Antibody recognition of an archaeal SRP19

The target is the 19 kDa protein of the signal recognition particle (SRP19) from a Desulfurococcaceae archaeon. Its site comprises two helical stretches and adjoining loops, including the end of the chain shown. The binder is an antibody Fv, with heavy and light chains each numbered sequentially.

Target sequence: MSRELRFNRIVVYPAYFDANLTRKEGRRVPLHLAVPSPSLEHIFSTCKTLGLNPELEPDKTYPRCINAKGRIIIDKRGSKLKTLYLVANELRRTYRRGP

Starting design: VH: QVQLVQSGAEVKKPGSSVKVSCKSSGGSVGDTTFSWVRQAPGQGLDWMGGIFLDDGSPAYAQKFQGRVTISADIFSNTAYMELNSLTSEDTAVYFCARLTVLEDDELVSVWGQGTTVTVSS VL: QSALTQPPAVSGTPGQRVTISCSGSDSNIRYPEVNWYQQFPGTAPKLLIYSNNYRPSVVPDRFSGSKSGTSASLAISGLQSEDEAEYYCAAYDFRLDAWVFGGGTQLTVL

This is the structural model for those sequences.
């Protein structure tokens, strides 16, 4: 199970979703899908809610953003980009669904 | 434009249940969430839970988990909150709120007028 | 207990600038977005500020929001007597998987 899932797994960094970063600084989603300073914990919880079987790697550093510590391994759902958009959309729903 | 109209006041006995409705008068479809917030007399606001209209999945605050059921009927534009096993501590005004995300990411927030639920023997 | 702490009361005089603080944690204020609500007696709350510092178009620009670290602040400049109300901060807490409100702050206009 775990070995077979490795070929269908992707690495995500908090910087991928961060509205405060440019694409050169490591953001991978469009600004309208990004959120300010997303935490590793929040992304993990979001991925868990989406059923992406997240695995936390808290000590890994993203080379393009020294302030973005940790990364998460998740199931790929379609392409890597489609998976990132799915996660980004759910992160935004959390931030925008106050009463 | 959009209004939320809630069902009328209720007087309930301990151990019973209450179901409050919240009808949206002119809502558009979109990224829409209905939330339920209560306020006991002289107290602050207490988020009970909500429902995401696009997939119908509810979310509940931990203190209400197991006692509350939140649902929506998209055909009647009505959200519901049912609270079971009532005690006097459940005496409060119950508000529904609708939050819609527009195309340009502006949020539109509308609240119902509140429904007073009184739990007494 | 509330995950967000507000002072129970603040006061000001017409024309002054007042601030209302809201203290939380990494799981609610530092990273998730903060909303502010105004409530007059006997009425439903009204959204004043969303996403930390954005105003709905119907809210006067003398209301502003900000945050730093695990604290958020609502500022009201040019204070008016009609601003006398209860004010609540709120945020999604991703450890609780729930929206949480502060305890509320009664603003009195002297």
């Amino acid at each position: 199970m775990s070995r077979e899932l490795r070929f269908n797994r992707i690495v995500v960094y908090p910087a991928y979703f961060d509205a405060n970063l440019t694409r050169k600084e490591g953001r991978r989603v469009p600004l309208h899908l990004a959120v300010p300073s997303p935490s590793l914990e929040h992304i993990f919880s979001t991925c868990k809610t989406l059923g992406l079987n997240p695995e936390l790697e808290p000590d890994k550093t993203y080379p393009r953003c020294i302030n973005a510590k940790g990364r998460i391994i998740i199931d790929k759902r379609g392409s890597k980009l489609k998976t990132l958009y799915l996660v980004a959309n759910e992160l935004r729903r959390t931030y925008r669904r106050g009463p | 434009q959009v209004q939320l109209v809630q069902s009328g006041a209720e007087v309930k006995k301990p151990g019973s249940s209450v179901k409050v409705s919240c009808k949206s008068s002119g809502g558009s479809v979109g990224d829409t969430t209905f939330s339920w917030v209560r306020q006991a007399p002289g107290q602050g606001l207490d988020w009970m839970g909500g429902i995401f209209l696009d997939d119908g999945s509810p979310a509940y605050a931990q203190k209400f988990q197991g006692r509350v059921t939140i649902s929506a009927d998209i055909f009647s534009n009505t959200a519901y909150m049912e609270l079971n096993s009532l005690t006097s501590e459940d005496t409060a005004v119950y508000f529904c709120a609708r939050l819609t995300v527009l195309e340009d990411d502006e949020l539109v927030s509308v609240w119902g007028q509140g429904t007073t639920v009184t739990v007494s023997s | 207990q509330s995950a967000l702490t507000q002072p129970p009361a603040v006061s000001g005089t017409p024309g002054q600038r007042v601030t209302i603080s809201c203290s939380g944690s990494d799981s609610n204020i530092r990273y998730p977005e903060v909303n502010w609500y105004q409530q007059f007696p006997g009425t439903a709350p009204k959204l004043l500020i969303y996403s930390n510092n954005y105003r709905p178009s119907v809210v006067p620009d003398r209301f502003s929001g900000s945050k730093s670290g695990t604290s958020a602040s609502l500022a009201i400049s040019g204070l008016q007597s009609e601003d006398e109300a209860e004010y609540y901060c709120a945020a999604y807490d991703f450890r609780l998987d729930a929206w949480v409100f502060g305890g509320g702050t009664q603003l009195t206009v002297l």

At the outset, the heavy chain meets target R92, R93, R96 and R97, light-chain loops reach target P36, S39, E41, H42, S45, T94 and Y95, and both chains surround target P99. Each round modifies the parent, the best design so far. All structures and changes in binding are computed, and none has been checked by experiment.

1. Light F94N, in CDR-L3, ranks lower than the parent. The phenylalanine rests against target E41 and H42, whereas the asparagine variant cannot be placed reliably. A small amide probably makes a poor substitute for that broad ring.

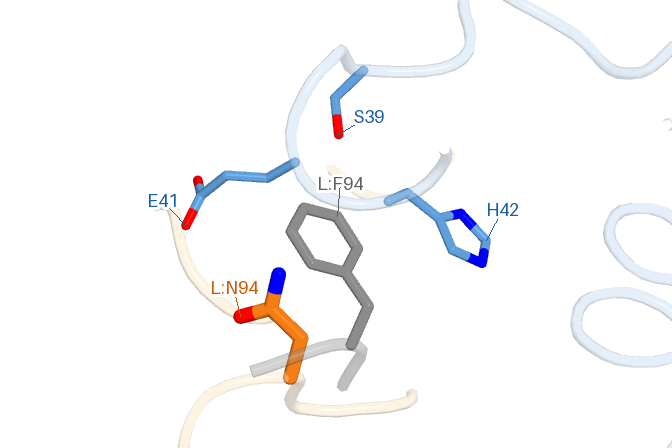
Light F94N near target S39, E41 and H42, with the old side chain gray, the new one orange and target residues blue. These views use one predicted model apiece and draw its polar contacts as dashes; the text follows the consensus of the predictions, so the two can differ.

2. With heavy V29I and G30S in CDR-H1 and heavy L99R in CDR-H3, the modelled interface improves, and all three are carried forward. Heavy positions 29 and 30 make no consistent contact before or after. The leucine only grazes target R96 and G98, but the arginine hydrogen-bonds to the backbone of target P99. Heavy D55 also gains a salt bridge to target R97, while heavy D54 loses one to target R93. This round alone cannot apportion the credit.

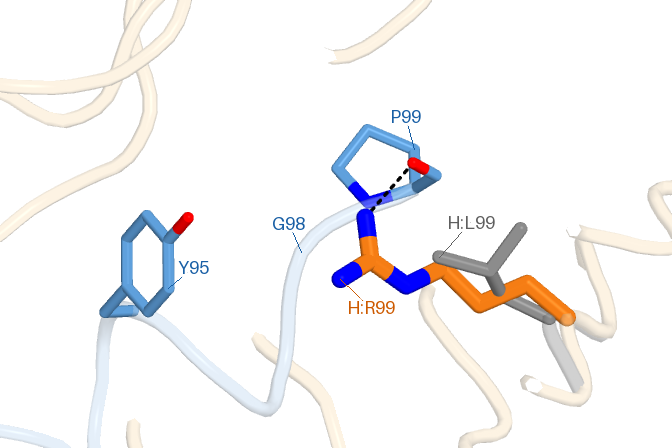
Heavy L99R beside target Y95, G98 and P99.

3. Reverting with heavy R99L is predicted to be deleterious. The bond to the target P99 backbone gives way to glancing contacts, and the heavy D55 bridge to target R97 disappears. Since both CDR-H1 replacements remain, the arginine itself contributes, plausibly by donating a hydrogen bond that leucine cannot.

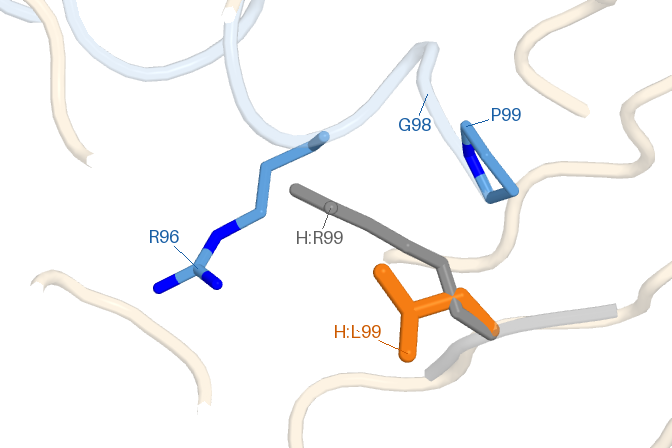
Heavy R99L with target R96, G98 and P99.

4. Light A98S, in CDR-L3, is expected to reduce affinity. The alanine brushes target T94, while the serine makes no lasting contact. Heavy P58 loses a backbone hydrogen bond to target R93 and heavy S35 gains one to target G98, so the contacts offer no clear explanation.

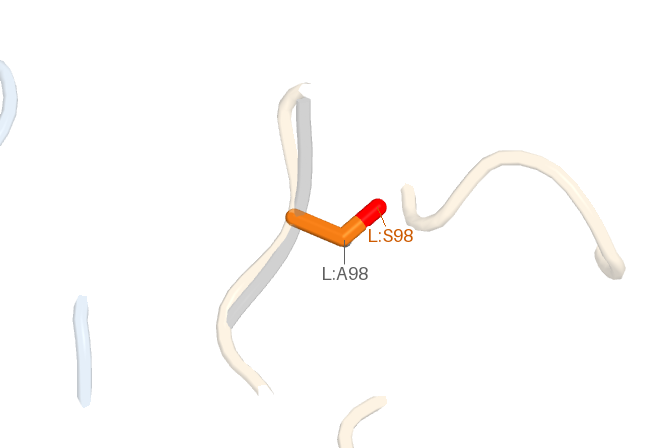
Light A98S, with no target residue near enough to be drawn.

5. Heavy F52L, in CDR-H2, is predicted to be neutral, and the parent is kept. Both side chains lie against target R96 and R97, suggesting that hydrophobic bulk serves here with or without an aromatic ring.

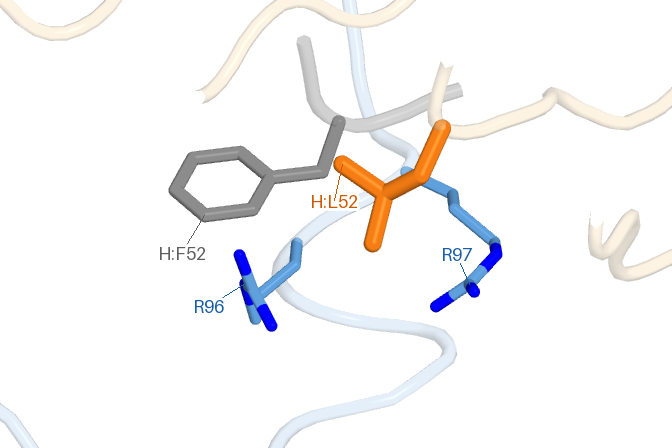
Heavy F52L against target R96 and R97.

6. On making heavy T33E in CDR-H1, the modelled interface deteriorates sharply. The threonine hydrogen-bonds to the target R96 backbone and leans on target R97; with glutamate, no dependable binding mode emerges. Despite the nearby positive charges, a longer, acidic side chain seems ill suited to this close approach to the backbone.

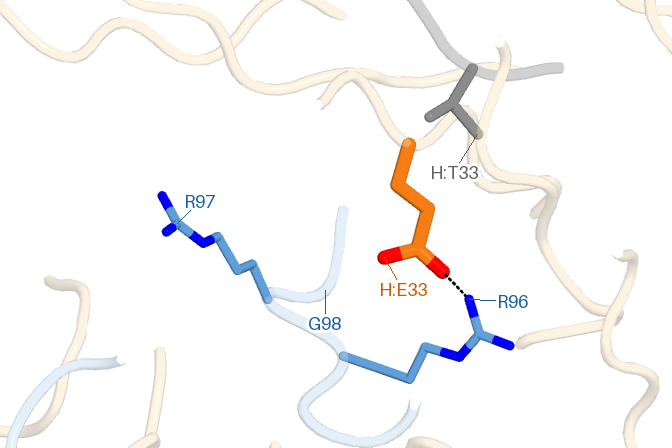
Heavy T33E near target R96, R97 and G98.

7. Combining heavy S35R, light E33Y and light R95N gives a design that ranks far lower. In the parent, heavy S35 bonds to the target R97 backbone and touches target P99, light E33 hydrogen-bonds to target Y95, and light R95 forms a salt bridge with target E41. The variant's placement is uncertain, and no single replacement can be blamed from this round.

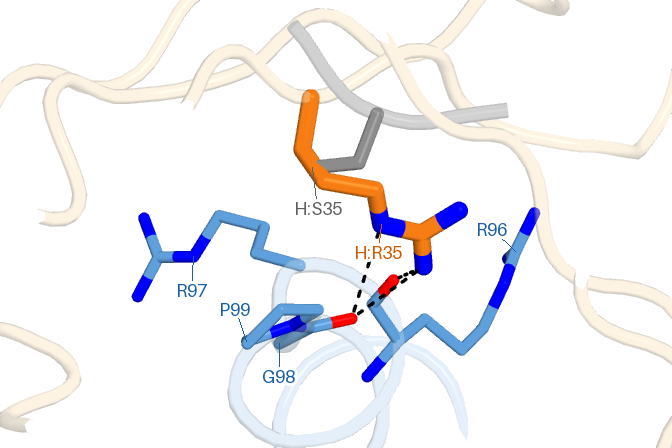
Heavy S35R among target R96, R97, G98 and P99.

8. Light Y92H, in CDR-L3, is less likely to bind, by the model. Tyrosine lies against target T94 and Y95, and histidine yields no well-defined complex. The smaller ring may give up that packing without offering anything in return.

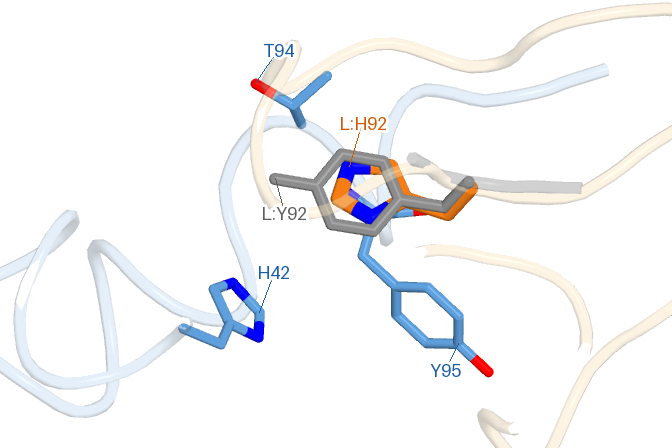
Light Y92H near target H42, T94 and Y95.

9. Heavy P58S, light Y92R and light F94T together are expected to reduce affinity. The parent has a backbone hydrogen bond from heavy P58 to target R93 and aromatic packing at both light positions, but the variant finds no settled orientation. Losing the rings or adding positive charge near an arginine-rich helix could each be responsible.

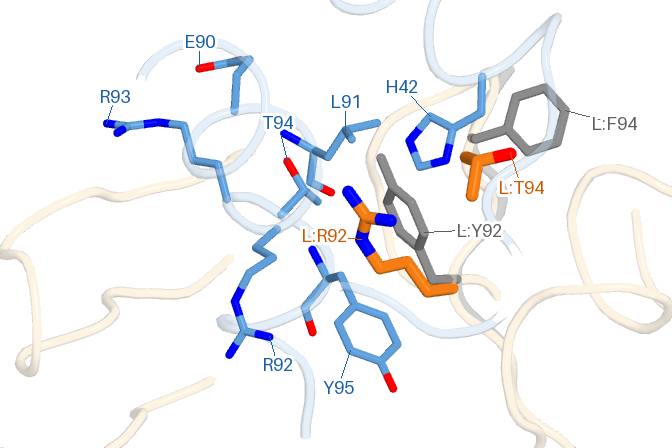
Light Y92R and F94T near target H42 and the stretch from E90 to Y95.

10. Heavy S35R alone, in CDR-H1, is predicted to be strongly deleterious. Serine fits against target P99 and bonds to the target R97 backbone, whereas the arginine variant has no credible placement. Crowding is the likely cause. This replacement could account for round 7, although it does not clear the other two made there.

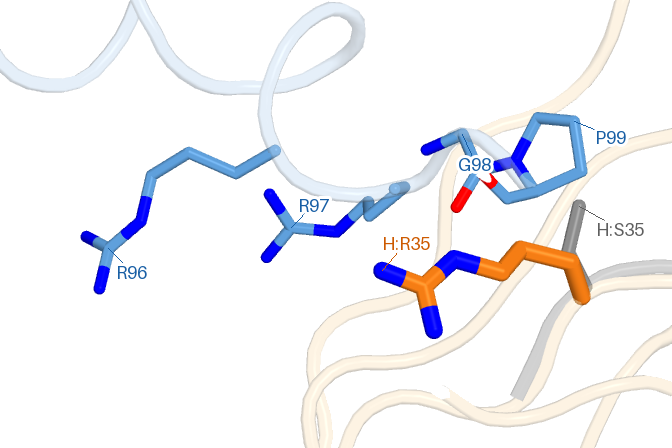
Heavy S35R beside target R96, R97, G98 and P99.

11. Heavy T33V ranks lower. Valine has nearly the shape of threonine and contacts target R96 and R97, but it cannot make the hydrogen bond to the target R96 backbone. The heavy D55 bridge to target R97 is also lost. Taken with round 6, this suggests a need for both small size and a hydroxyl.

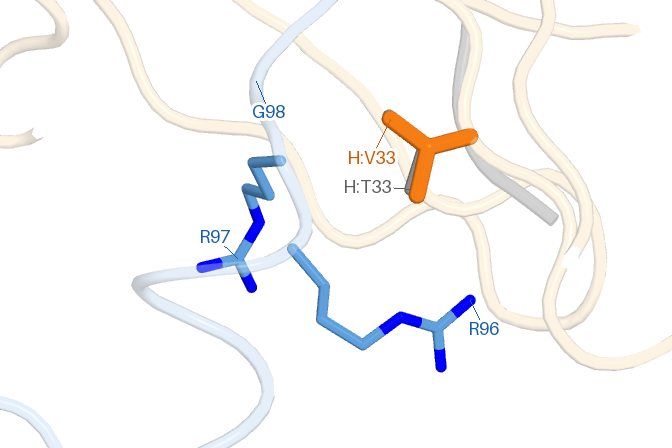
Heavy T33V with target R96, R97 and G98.

12. Heavy D55S, in CDR-H2, leaves the design much less likely to bind, by the model. The aspartate forms a salt bridge with target R97, which neutral serine cannot, and the variant's position is unresolved. This parent appears to depend on that negative charge.

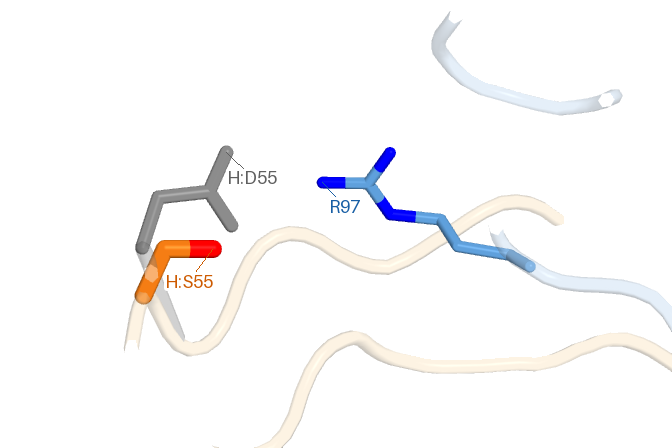
Heavy D55S near target R97.

13. With light Y92D, F94D and R95S, all in CDR-L3, the modelled interface deteriorates. These replacements remove the rings that meet target T94, Y95, E41 and H42, along with the arginine paired with target E41. No trustworthy arrangement is found, and their individual effects cannot be separated here.

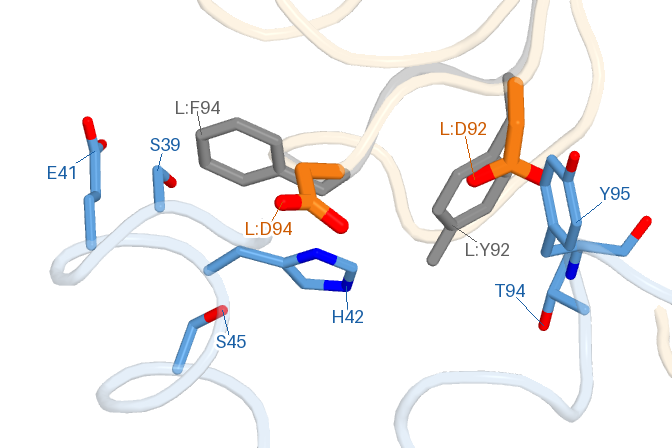
Light Y92D and F94D near target S39, E41, H42, S45, T94 and Y95.

14. Heavy I51P, in CDR-H2, ranks far lower. The isoleucine makes only marginal contact with target R97, too little to explain why the variant cannot be positioned with confidence. Proline may instead distort the backbone leading to heavy F52 and D55.

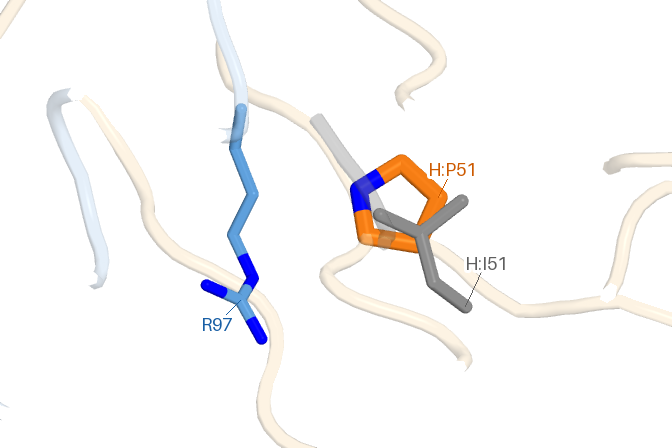
Heavy I51P near target R97.

15. Light Y92D alone is expected to enhance affinity and is carried forward. Where tyrosine lay against target T94 and Y95, aspartate contacts target T94 and forms a salt bridge with target R97. The binder shifts, and heavy D54 pairs with target R96. Complementary charge, which neither histidine nor arginine supplies, apparently more than repays the lost ring. The setback in round 13 therefore points to the accompanying replacements, singly or in combination with this one.

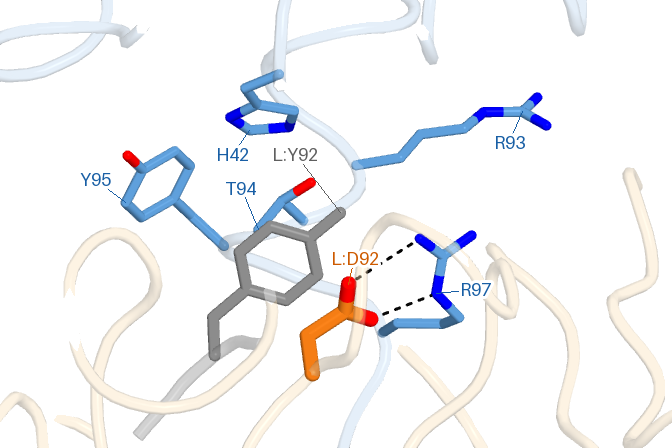
Light Y92D with target H42, R93, T94, Y95 and R97.

16. Light Y31W, in CDR-L1, is expected to reduce affinity greatly. Tyrosine touches target S39, while tryptophan spreads across target S37, P38 and S39. The binder moves, however, breaking the salt bridges from heavy D54 to target R96 and heavy D55 to target R93. The wider local contact seems to come at the expense of charge pairing elsewhere.

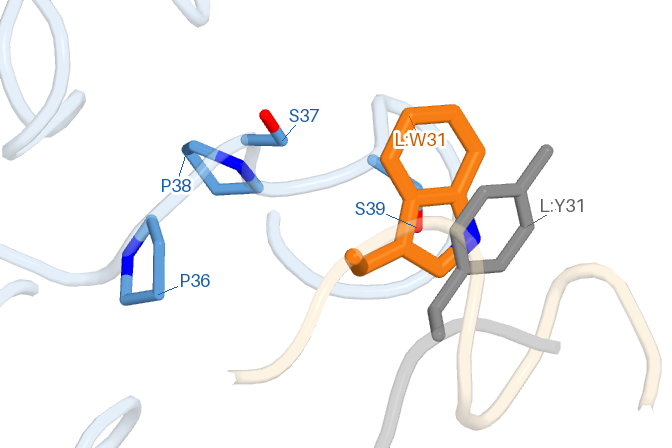
Light Y31W along target P36, S37, P38 and S39.

17. Light P32R, in CDR-L1, is predicted to be strongly beneficial and is adopted. Proline rests on target T94; arginine instead lies against target H42 and hydrogen-bonds to target S45. As the binder repositions, heavy D54 gains a salt bridge to target R92, heavy D105 bonds to target N20, and light Y31 meets target E41. These gains appear to outweigh the loss of the heavy D55 bridge to target R93 and the new arginine's proximity to the like-charged target R97.

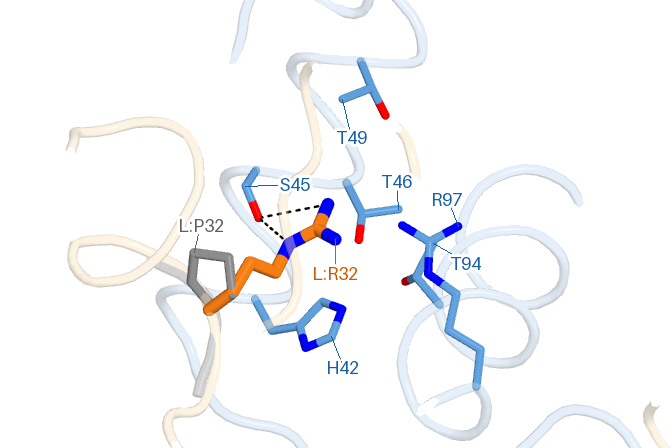
Light P32R with target H42, S45, T46, T49, T94 and R97.

The best design carries heavy V29I, G30S and L99R with light Y92D and P32R. It ranks far higher than the starting design, and its interface is predicted with confidence.

Final design: VH: QVQLVQSGAEVKKPGSSVKVSCKSSGGSISDTTFSWVRQAPGQGLDWMGGIFLDDGSPAYAQKFQGRVTISADIFSNTAYMELNSLTSEDTAVYFCARRTVLEDDELVSVWGQGTTVTVSS VL: QSALTQPPAVSGTPGQRVTISCSGSDSNIRYREVNWYQQFPGTAPKLLIYSNNYRPSVVPDRFSGSKSGTSASLAISGLQSEDEAEYYCAADDFRLDAWVFGGGTQLTVL

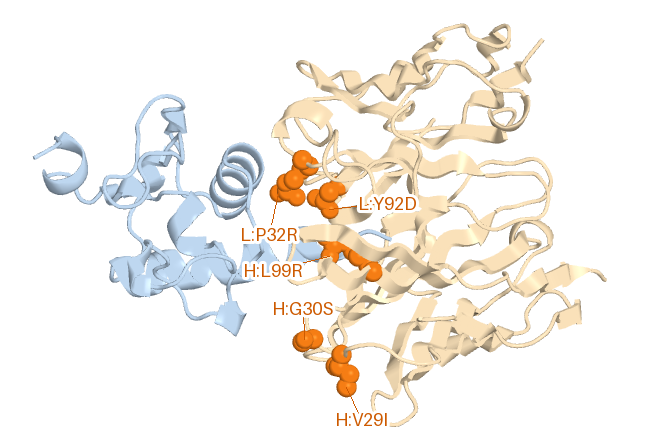
The whole final complex, with the target pale blue, the binder pale orange and side chains that differ from the start as orange spheres.

The predictions favor well-placed aspartates around the target's arginines: heavy D54 pairs with target R92 and R96, light D92 with target R97, and light D97 with target R93 and R97. Heavy D55 matters in an earlier arrangement, though its bridge does not persist. The target's backbone is best met by small hydroxyl side chains at heavy 33 and 35 and by arginine at heavy 99, which finally bonds to target Y95. Heavy 52 accepts phenylalanine or leucine, while heavy W47, heavy W111 and light W99 enclose target P99.

On the other helix, the predictions favor arginine at light 32, tyrosine over tryptophan at light 31, and phenylalanine at light 94, which ends up against target S45, K48 and T49. They disfavor glutamate or valine at heavy 33, arginine at heavy 35, proline at heavy 51, histidine at light 92 and serine at light 98. Neither an added acid nor a larger contact is favored in itself; each has to suit the interface around it.